The target is an RNA-binding S4 domain-containing protein from Raineyella, possibly just one domain of it: MQSTSGPRTPGQDPQDTPPGAADDPISSAADEQTIKLGQFLKWANLAESGAEARELVQGGYVRVDGEVETRRGRHLHVGQQVTLAYPGEDEITVVVEDL

The starting binder is a nanobody: EVQLVESGGGLVQAGDSLRLSCTASGRTLSDYNVAWFRQAPGKEREFVSVIRWSSGRTDYADSVRGRFSISADSAKNTVYLQMNSLKPEDTAVYYCAVTNGGFRIVTVPERLFKHWGQGTQVTVSS

This is the structural model for those sequences.
């Protein structure tokens, strides 16, 4: 279970989501061809479920363009590389195409 | 569910050519990454070639690059592996396999592929 301990404001509901950062900071028509990292991991068979995708990403086992990404809501663009580097297994790298 | 049938295997001499076919039913292959793998006796199954059908992008294992060519025929829902300049080391059972499209595969582990054919034997004698 992901339990983000981002600052909870007084009067917060049971959501434990950090403020405002789940999606890209702005949406523009030029960026309409994206997919979120967690969705992509399921689509590419790198994760079998949303829960597994969250665990892999938040556990630091996923890189985007070579850098560890811990936000499963990170938007991916065509041409970006996604690498799964789970300990004890060979790394798997794919490149996003045809969003 | 997609079903894959390989064909075209056989016994050939070193230096010969052979073309394998992988025909799908149940689903159109044009939405998939389609790959060939092979397994020689006593060895692990290894990647041979992949095509991202919609883009036409292809890749090959180094051991076959320049000798093998992967292609697709949408009308027949079929992917081909043209194998030229065959060597005894190419002796193996050849499998076709598919996974979802929308990405190009850089490192090609077999676990990305959910659906597999039953394989066709290729034997290359010296």
């Amino acid at each position: 279970m992901q339990s983000t301990s981002g600052p909870r404001t007084p009067g917060q509901d049971p959501q434990d989501t950090p403020p405002g950062a789940a999606d890209d900071p702005i949406s523009s028509a030029a960026d309409e061809q994206t997919i979120k990292l967690g969705q992509f991991l399921k689509w590419a068979n790198l994760a079998e479920s949303g829960a597994e995708a969250r665990e892999l990403v938040q556990g630091g086992y996923v890189r985007v363009d070579g850098e560890v990404e811990t936000r499963r809501g990170r938007h991916l663009h065509v041409g970006q590389q996604v690498t799964l580097a789970y300990p004890g297994e060979d790394e798997i790298t794919v490149v996003v195409e045809d969003l | 569910e997609v079903q894959l049938v390989e064909s075209g295997g056989g016994l050939v001499q070193a230096g010969d050519s052979l073309r394998l076919s992988c025909t799908a039913s149940g689903r159109t292959l044009s939405d998939y990454n389609v790959a060939w793998f092979r397994q020689a006796p006593g060895k692990e199954r290894e990647f041979v070639s992949v095509i991202r059908w919609s883009s036409g992008r292809t890749d090959y294992a180094d051991s076959v690059r320049g000798r093998f060519s992967i292609s697709a025929d949408s009308a027949k829902n079929t992917v081909y592996l043209q194998m030229n300049s065959l060597k005894p080391e190419d002796t193996a059972v050849y499998y076709c396999a598919v996974t979802n499209g929308g990405f190009r595969i850089v490192t090609v582990p077999e676990r990305l592929f959910k659906h597999w054919g039953q394989g066709t034997q290729v034997t290359v004698s010296s």

The site combines a greasy patch on the target (Phe40, Trp43, Ala44, Val94), a strand through Ile92 to Val96, and loops carrying Asn45, Leu46 and the acidic Glu89, Glu97 and Asp98. The binder's CDR3 loop pairs with that strand, backbone to backbone, while its CDR2 arginines reach Glu97 and Asp98.

Every structure and binding effect here is computed, not measured. Residues are numbered sequentially along each chain, without an antibody scheme. Each variant swaps binder residues and is compared with the reference, the best design so far.

Could F103K + L112I boost affinity for the target? Phe103 rests on the target's greasy patch. Leu112 packs against target Leu46 and Ile92, and its backbone hydrogen-bonds to Asn45.

Prediction: No, it likely reduces binding sharply. No reliable pose emerges. Burying a charged lysine is probably costly, though isoleucine may share the blame.

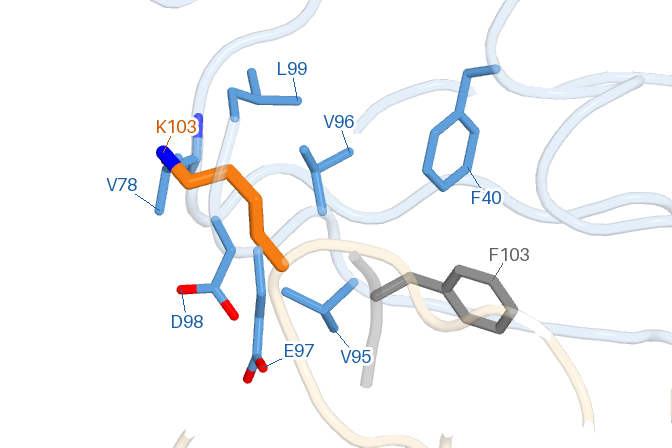
F103K overlaid on the reference pose near target Phe40 and Val95, with the old side chain gray, the new one orange and target residues blue. Throughout, dashed lines are the polar contacts of just the one model drawn; the discussion ignores those that don't recur across predictions.

Does the P109D + L112F variant bind more tightly than the reference? Pro109 and Leu112 both lean on target Ile92.

Prediction: No, far less tightly, and its placement is uncertain. Aspartate brings charge to a nonpolar contact and phenylalanine adds bulk, so either could be responsible.

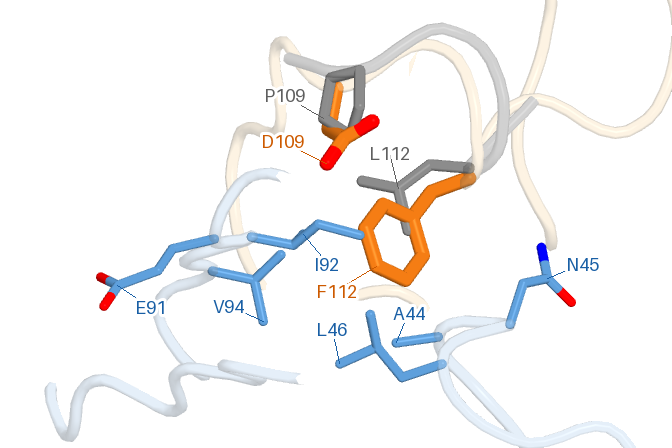
P109D + L112F overlaid on the reference pose near target Leu46 and Ile92.

Does R52L + F103N strengthen the binder's hold? Arg52 forms salt bridges with target Glu97 and Asp98, while Phe103 covers the greasy patch.

Prediction: No, binding gets much weaker, with no convincing pose. Leucine cannot pair with acids and asparagine is small and polar, so two anchors may be lost together.

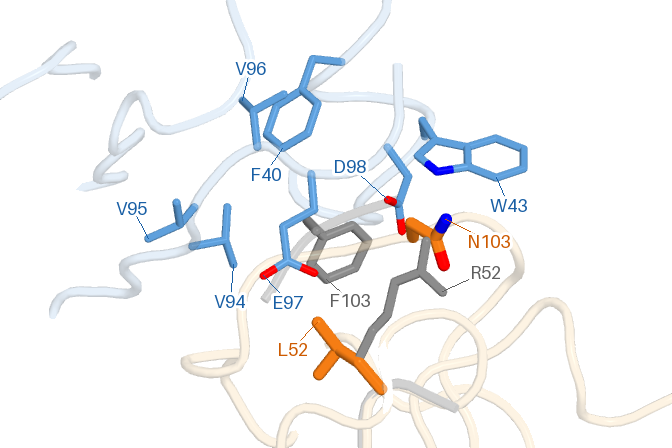
R52L + F103N overlaid on the reference pose near target Phe40, Trp43, Glu97 and Asp98.

Could S55D + L112Y raise affinity? Ser55 in CDR2 only grazes target Glu97, and Leu112 sits against Leu46 and Ile92.

Prediction: No, it likely lowers it. The binder finds no dependable position. Aspartate may repel Glu97, or tyrosine may crowd leucine's spot.

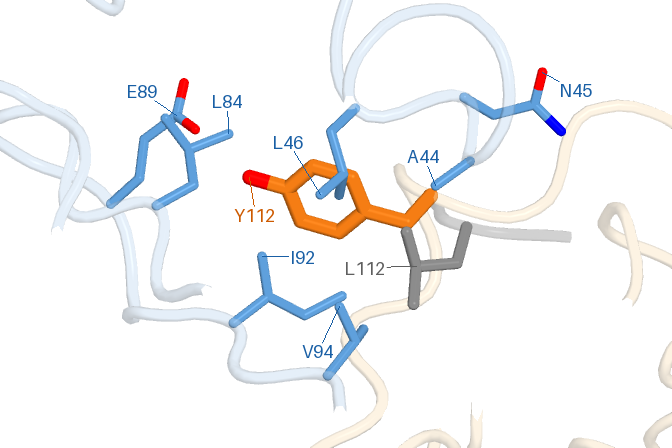
L112Y near target Asn45, Leu46 and Ile92.

Does the Y32F variant bind more tightly? Tyr32 in CDR1 has no lasting contact with the target.

Prediction: No, about as tightly. Phenylalanine makes no steady contact either, so the missing hydroxyl seems to matter little. The reference stays.

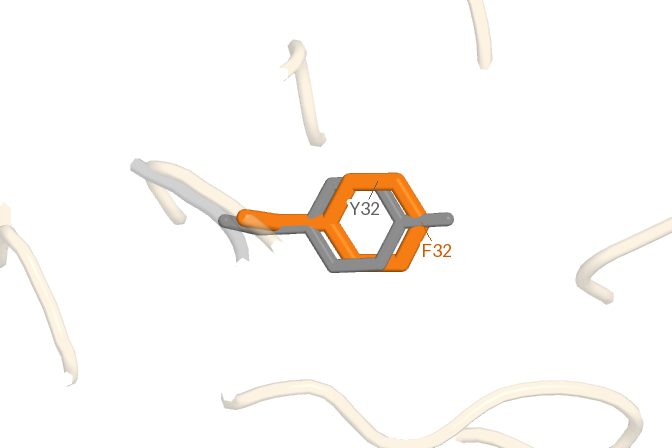
Y32F, with no target residue close enough to draw.

Does F103Q + L112S firm up the grip? Phe103 touches target Phe40, Trp43, Ala44 and Val94, and Leu112 touches Leu46 and Ile92.

Prediction: No, binding weakens greatly, and the pose is unresolved. Both replacements are polar, which probably suits these oily surfaces poorly.

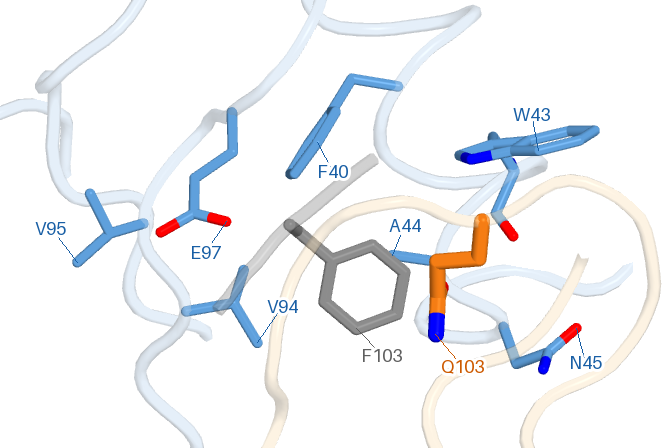
F103Q overlaid on the reference pose near target Phe40, Trp43 and Val94.

Could G102L boost binding? Gly102 in CDR3 makes a backbone-to-backbone hydrogen bond with target Glu97.

Prediction: No, it likely reduces binding, leaving no trustworthy pose. Glycine allows close approaches and backbone angles that leucine may be unable to match.

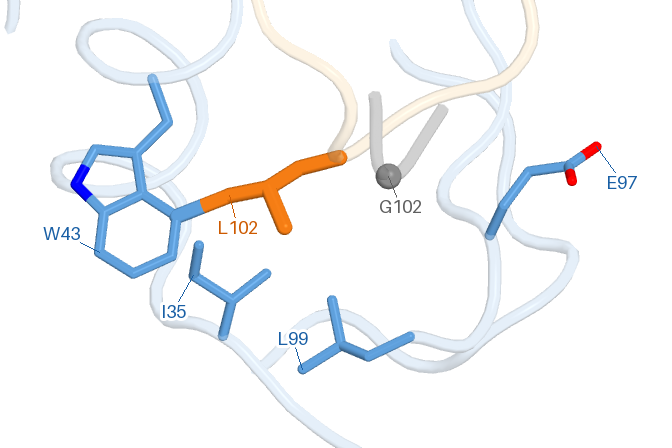
G102L near target Trp43, Glu97 and Leu99.

Does the Y32F + W53V variant bind more tightly than the reference? Neither Tyr32 nor CDR2's Trp53 steadily touches the target.

Prediction: Yes, more tightly, and it becomes the reference. The new residues make no steady contact either, and binder Arg52 loses its salt bridge to target Glu97, so contacts don't explain the gain. Since Y32F alone was neutral, W53V probably matters, by itself or in combination.

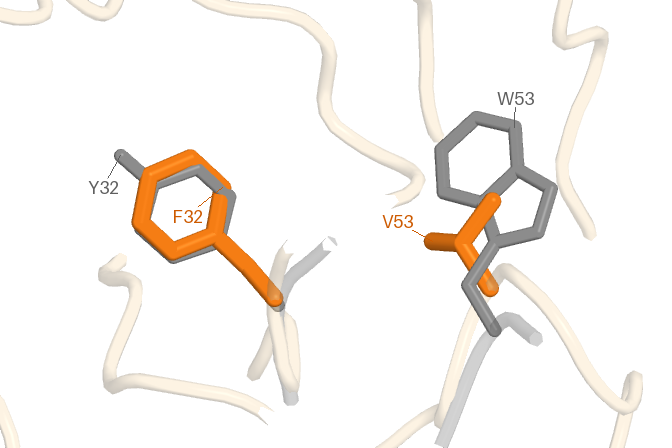
Y32F + W53V, with no target residue near enough to show.

Does F103Y strengthen the hold? Phe103 lies against all four residues of the target's greasy patch.

Prediction: No, binding gets much weaker. Tyrosine keeps that packing and adds a hydrogen bond to the backbone of target Ala44. Binder Arg52 regains Glu97, but Arg57 loses its salt bridge there, and Gly101 and Leu112 lose their backbone bonds to target Trp43 and Asn45. Accommodating the hydroxyl may nudge the loop out of place.

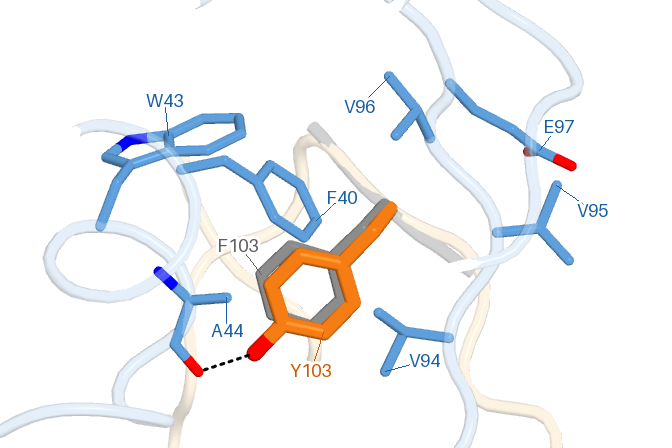
F103Y beside target Phe40, Trp43, Ala44 and Val94.

Could F103L improve affinity? The phenylalanine ring spans the target's patch from Phe40 to Val94.

Prediction: No, it likely reduces it. Leucine keeps Phe40, Trp43 and Ala44 but misses Val94. Binder Thr99 and Gly101 lose hydrogen bonds to the target, despite new contacts from Arg52 and Gly102. The patch seems to need phenylalanine's size and shape as well as its greasiness.

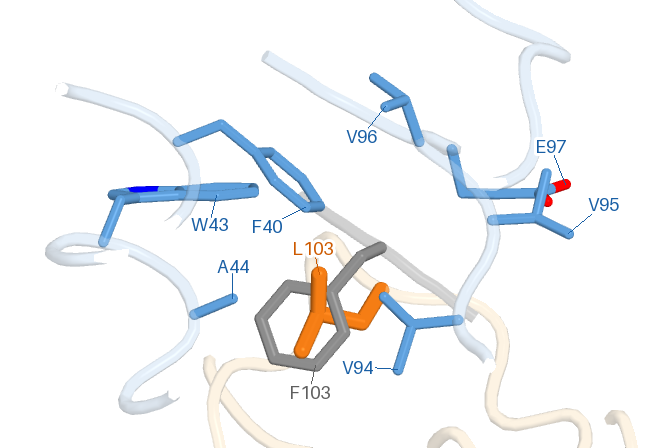
F103L beside target Phe40, Trp43, Ala44 and Val94.

Does the R104L variant bind more tightly? Arg104 bonds to target Val95 through the backbone, packs against Val95 and Glu97, and forms a salt bridge with Glu97.

Prediction: No, less tightly. Leucine preserves the backbone bond and packing but loses the salt bridge. Although binder Arg52 picks up Glu97, positive charge at 104 probably still helps beside this acidic loop.

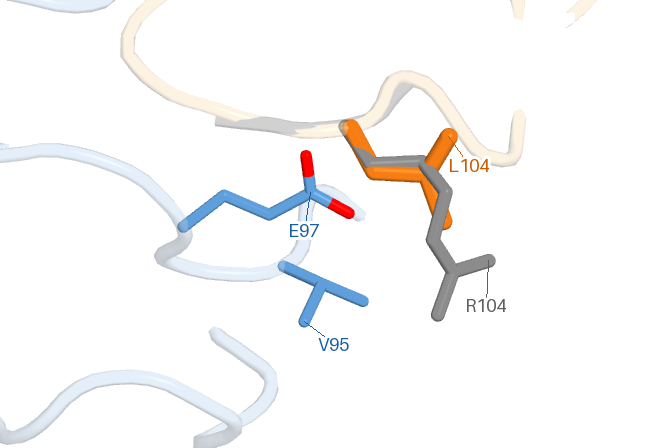
R104L next to target Val95 and Glu97.

Does I105L strengthen the hold? Ile105 only brushes target Thr93 and Val94.

Prediction: Yes, it strengthens binding greatly, making this the new reference. Leucine touches those residues just as lightly, while binder Leu112 gains packing against target Asn45. That hardly explains so large a gain. Perhaps moving the side chain's branch away from the backbone lets CDR3 settle better.

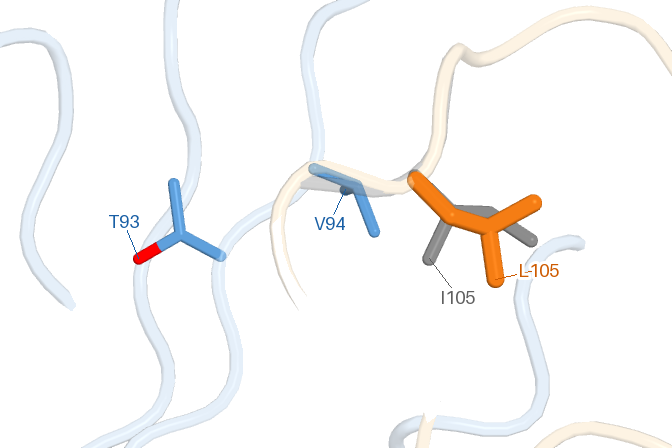
I105L next to target Thr93 and Val94.

Could L112Q boost binding? Leu112 now packs against target Asn45, Leu46 and Ile92, and keeps its backbone bond to Asn45.

Prediction: No, it likely cuts binding sharply, with no credible pose. This lone swap shows that the position matters in its own right, probably because a polar amide cannot replace leucine's snug nonpolar fit.

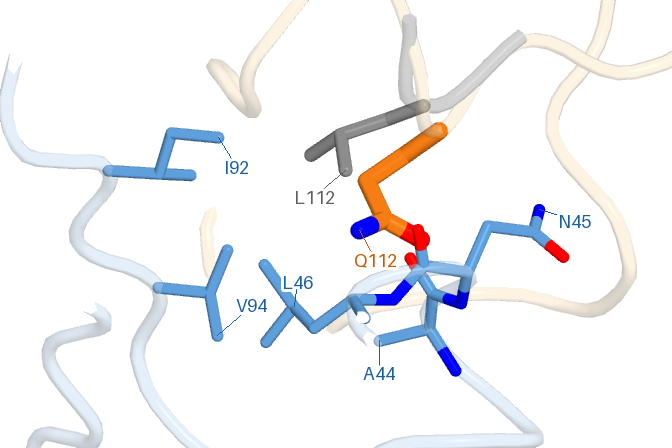
L112Q overlaid on the reference pose near target Asn45, Leu46 and Ile92.

Does the G101I + L105V variant bind more tightly than the reference? Gly101's backbone hydrogen-bonds to target Trp43, and Leu105 skims Thr93 and Val94.

Prediction: No, far less tightly, and its position is unclear. Isoleucine may crowd Trp43, while valine restores a branch beside the backbone at 105. Their effects can't be separated.

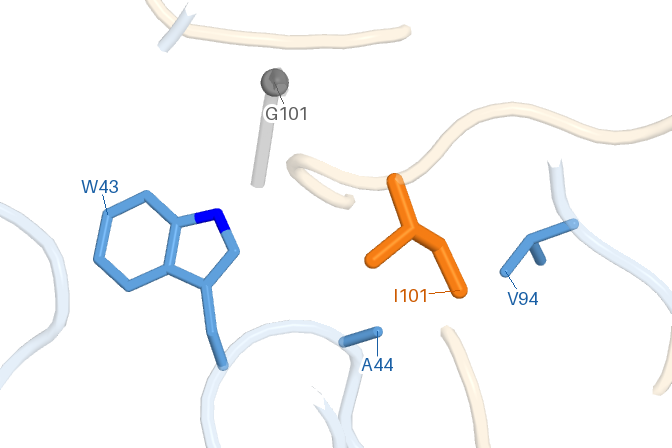
G101I overlaid on the reference pose near target Trp43, Ala44 and Val94.

Does G101Y + L112D tighten the grip? Gly101 bonds to target Trp43, and Leu112 nestles against Asn45, Leu46 and Ile92.

Prediction: No, binding gets far weaker, without a settled pose. A large ring replacing glycine and a charge replacing leucine are both plausible causes.

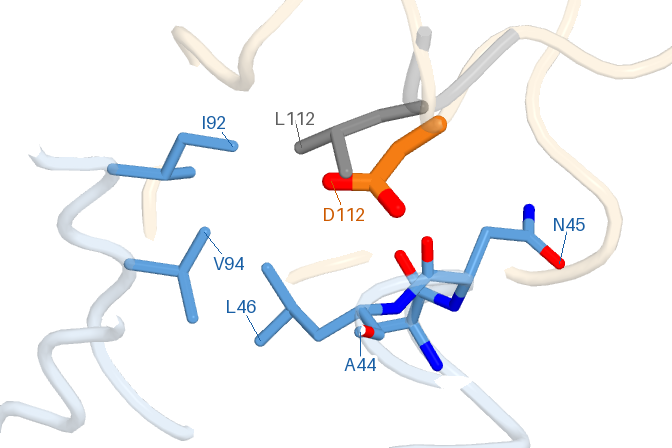
L112D overlaid on the reference pose near target Asn45, Leu46 and Ile92.

Could N33Q + E110D raise affinity? Neither Asn33 in CDR1 nor Glu110 in CDR3 keeps steady contact with the target.

Prediction: Yes, it likely boosts binding, and both swaps join the reference. The new residues also make no lasting contact. Binder Arg52 regains its salt bridge to target Glu97 and bonds to the backbone of Asp98, while Leu112 lets go of Ile92. The benefit is probably indirect and can't be assigned to either swap.

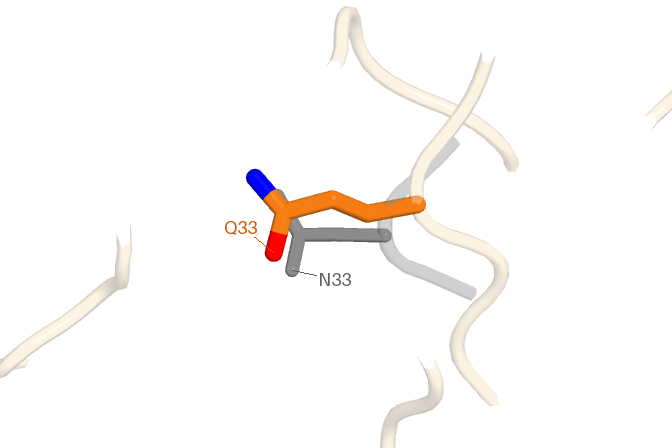
N33Q, with no target residue within drawing range.

The best design overall carries Y32F + N33Q + W53V + I105L + E110D. It has a confidently modelled interface and is predicted to bind far better than the start: EVQLVESGGGLVQAGDSLRLSCTASGRTLSDFQVAWFRQAPGKEREFVSVIRVSSGRTDYADSVRGRFSISADSAKNTVYLQMNSLKPEDTAVYYCAVTNGGFRLVTVPDRLFKHWGQGTQVTVSS

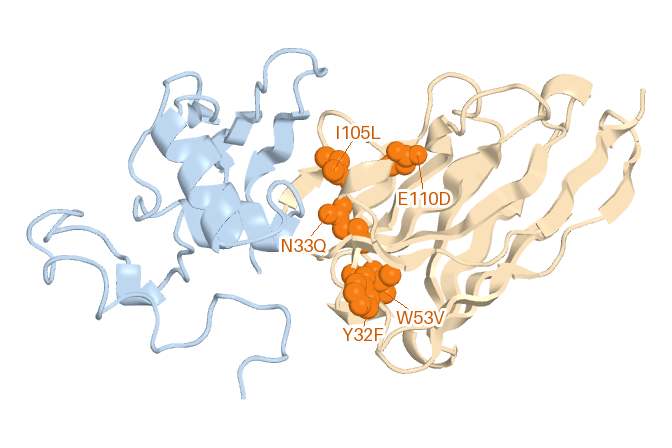
The final complex, with the target pale blue, the binder pale orange and the changed side chains as orange spheres.

So what does this target want? The predictions favor a CDR3 that pairs its backbone with target Thr93, Val95 and Glu97 through binder positions 102, 104, 106 and 107. They favor phenylalanine at 103 on the greasy patch and leucine at 112 against target Asn45 and Leu46. Arginines at 52, 57 and 104 suit the area around Glu97, though only 104 is tested alone and it forms no salt bridge in the final model. Glycine looks safest at 102 and, on evidence from paired swaps only, at 101.

The predictions argue against bulk at those glycines, polar or charged side chains at 103 and 112, and even close substitutes for Phe103. The modelled gains come from positions that touch the target lightly or not at all, above all leucine at 105, so keep the anchors and explore around them.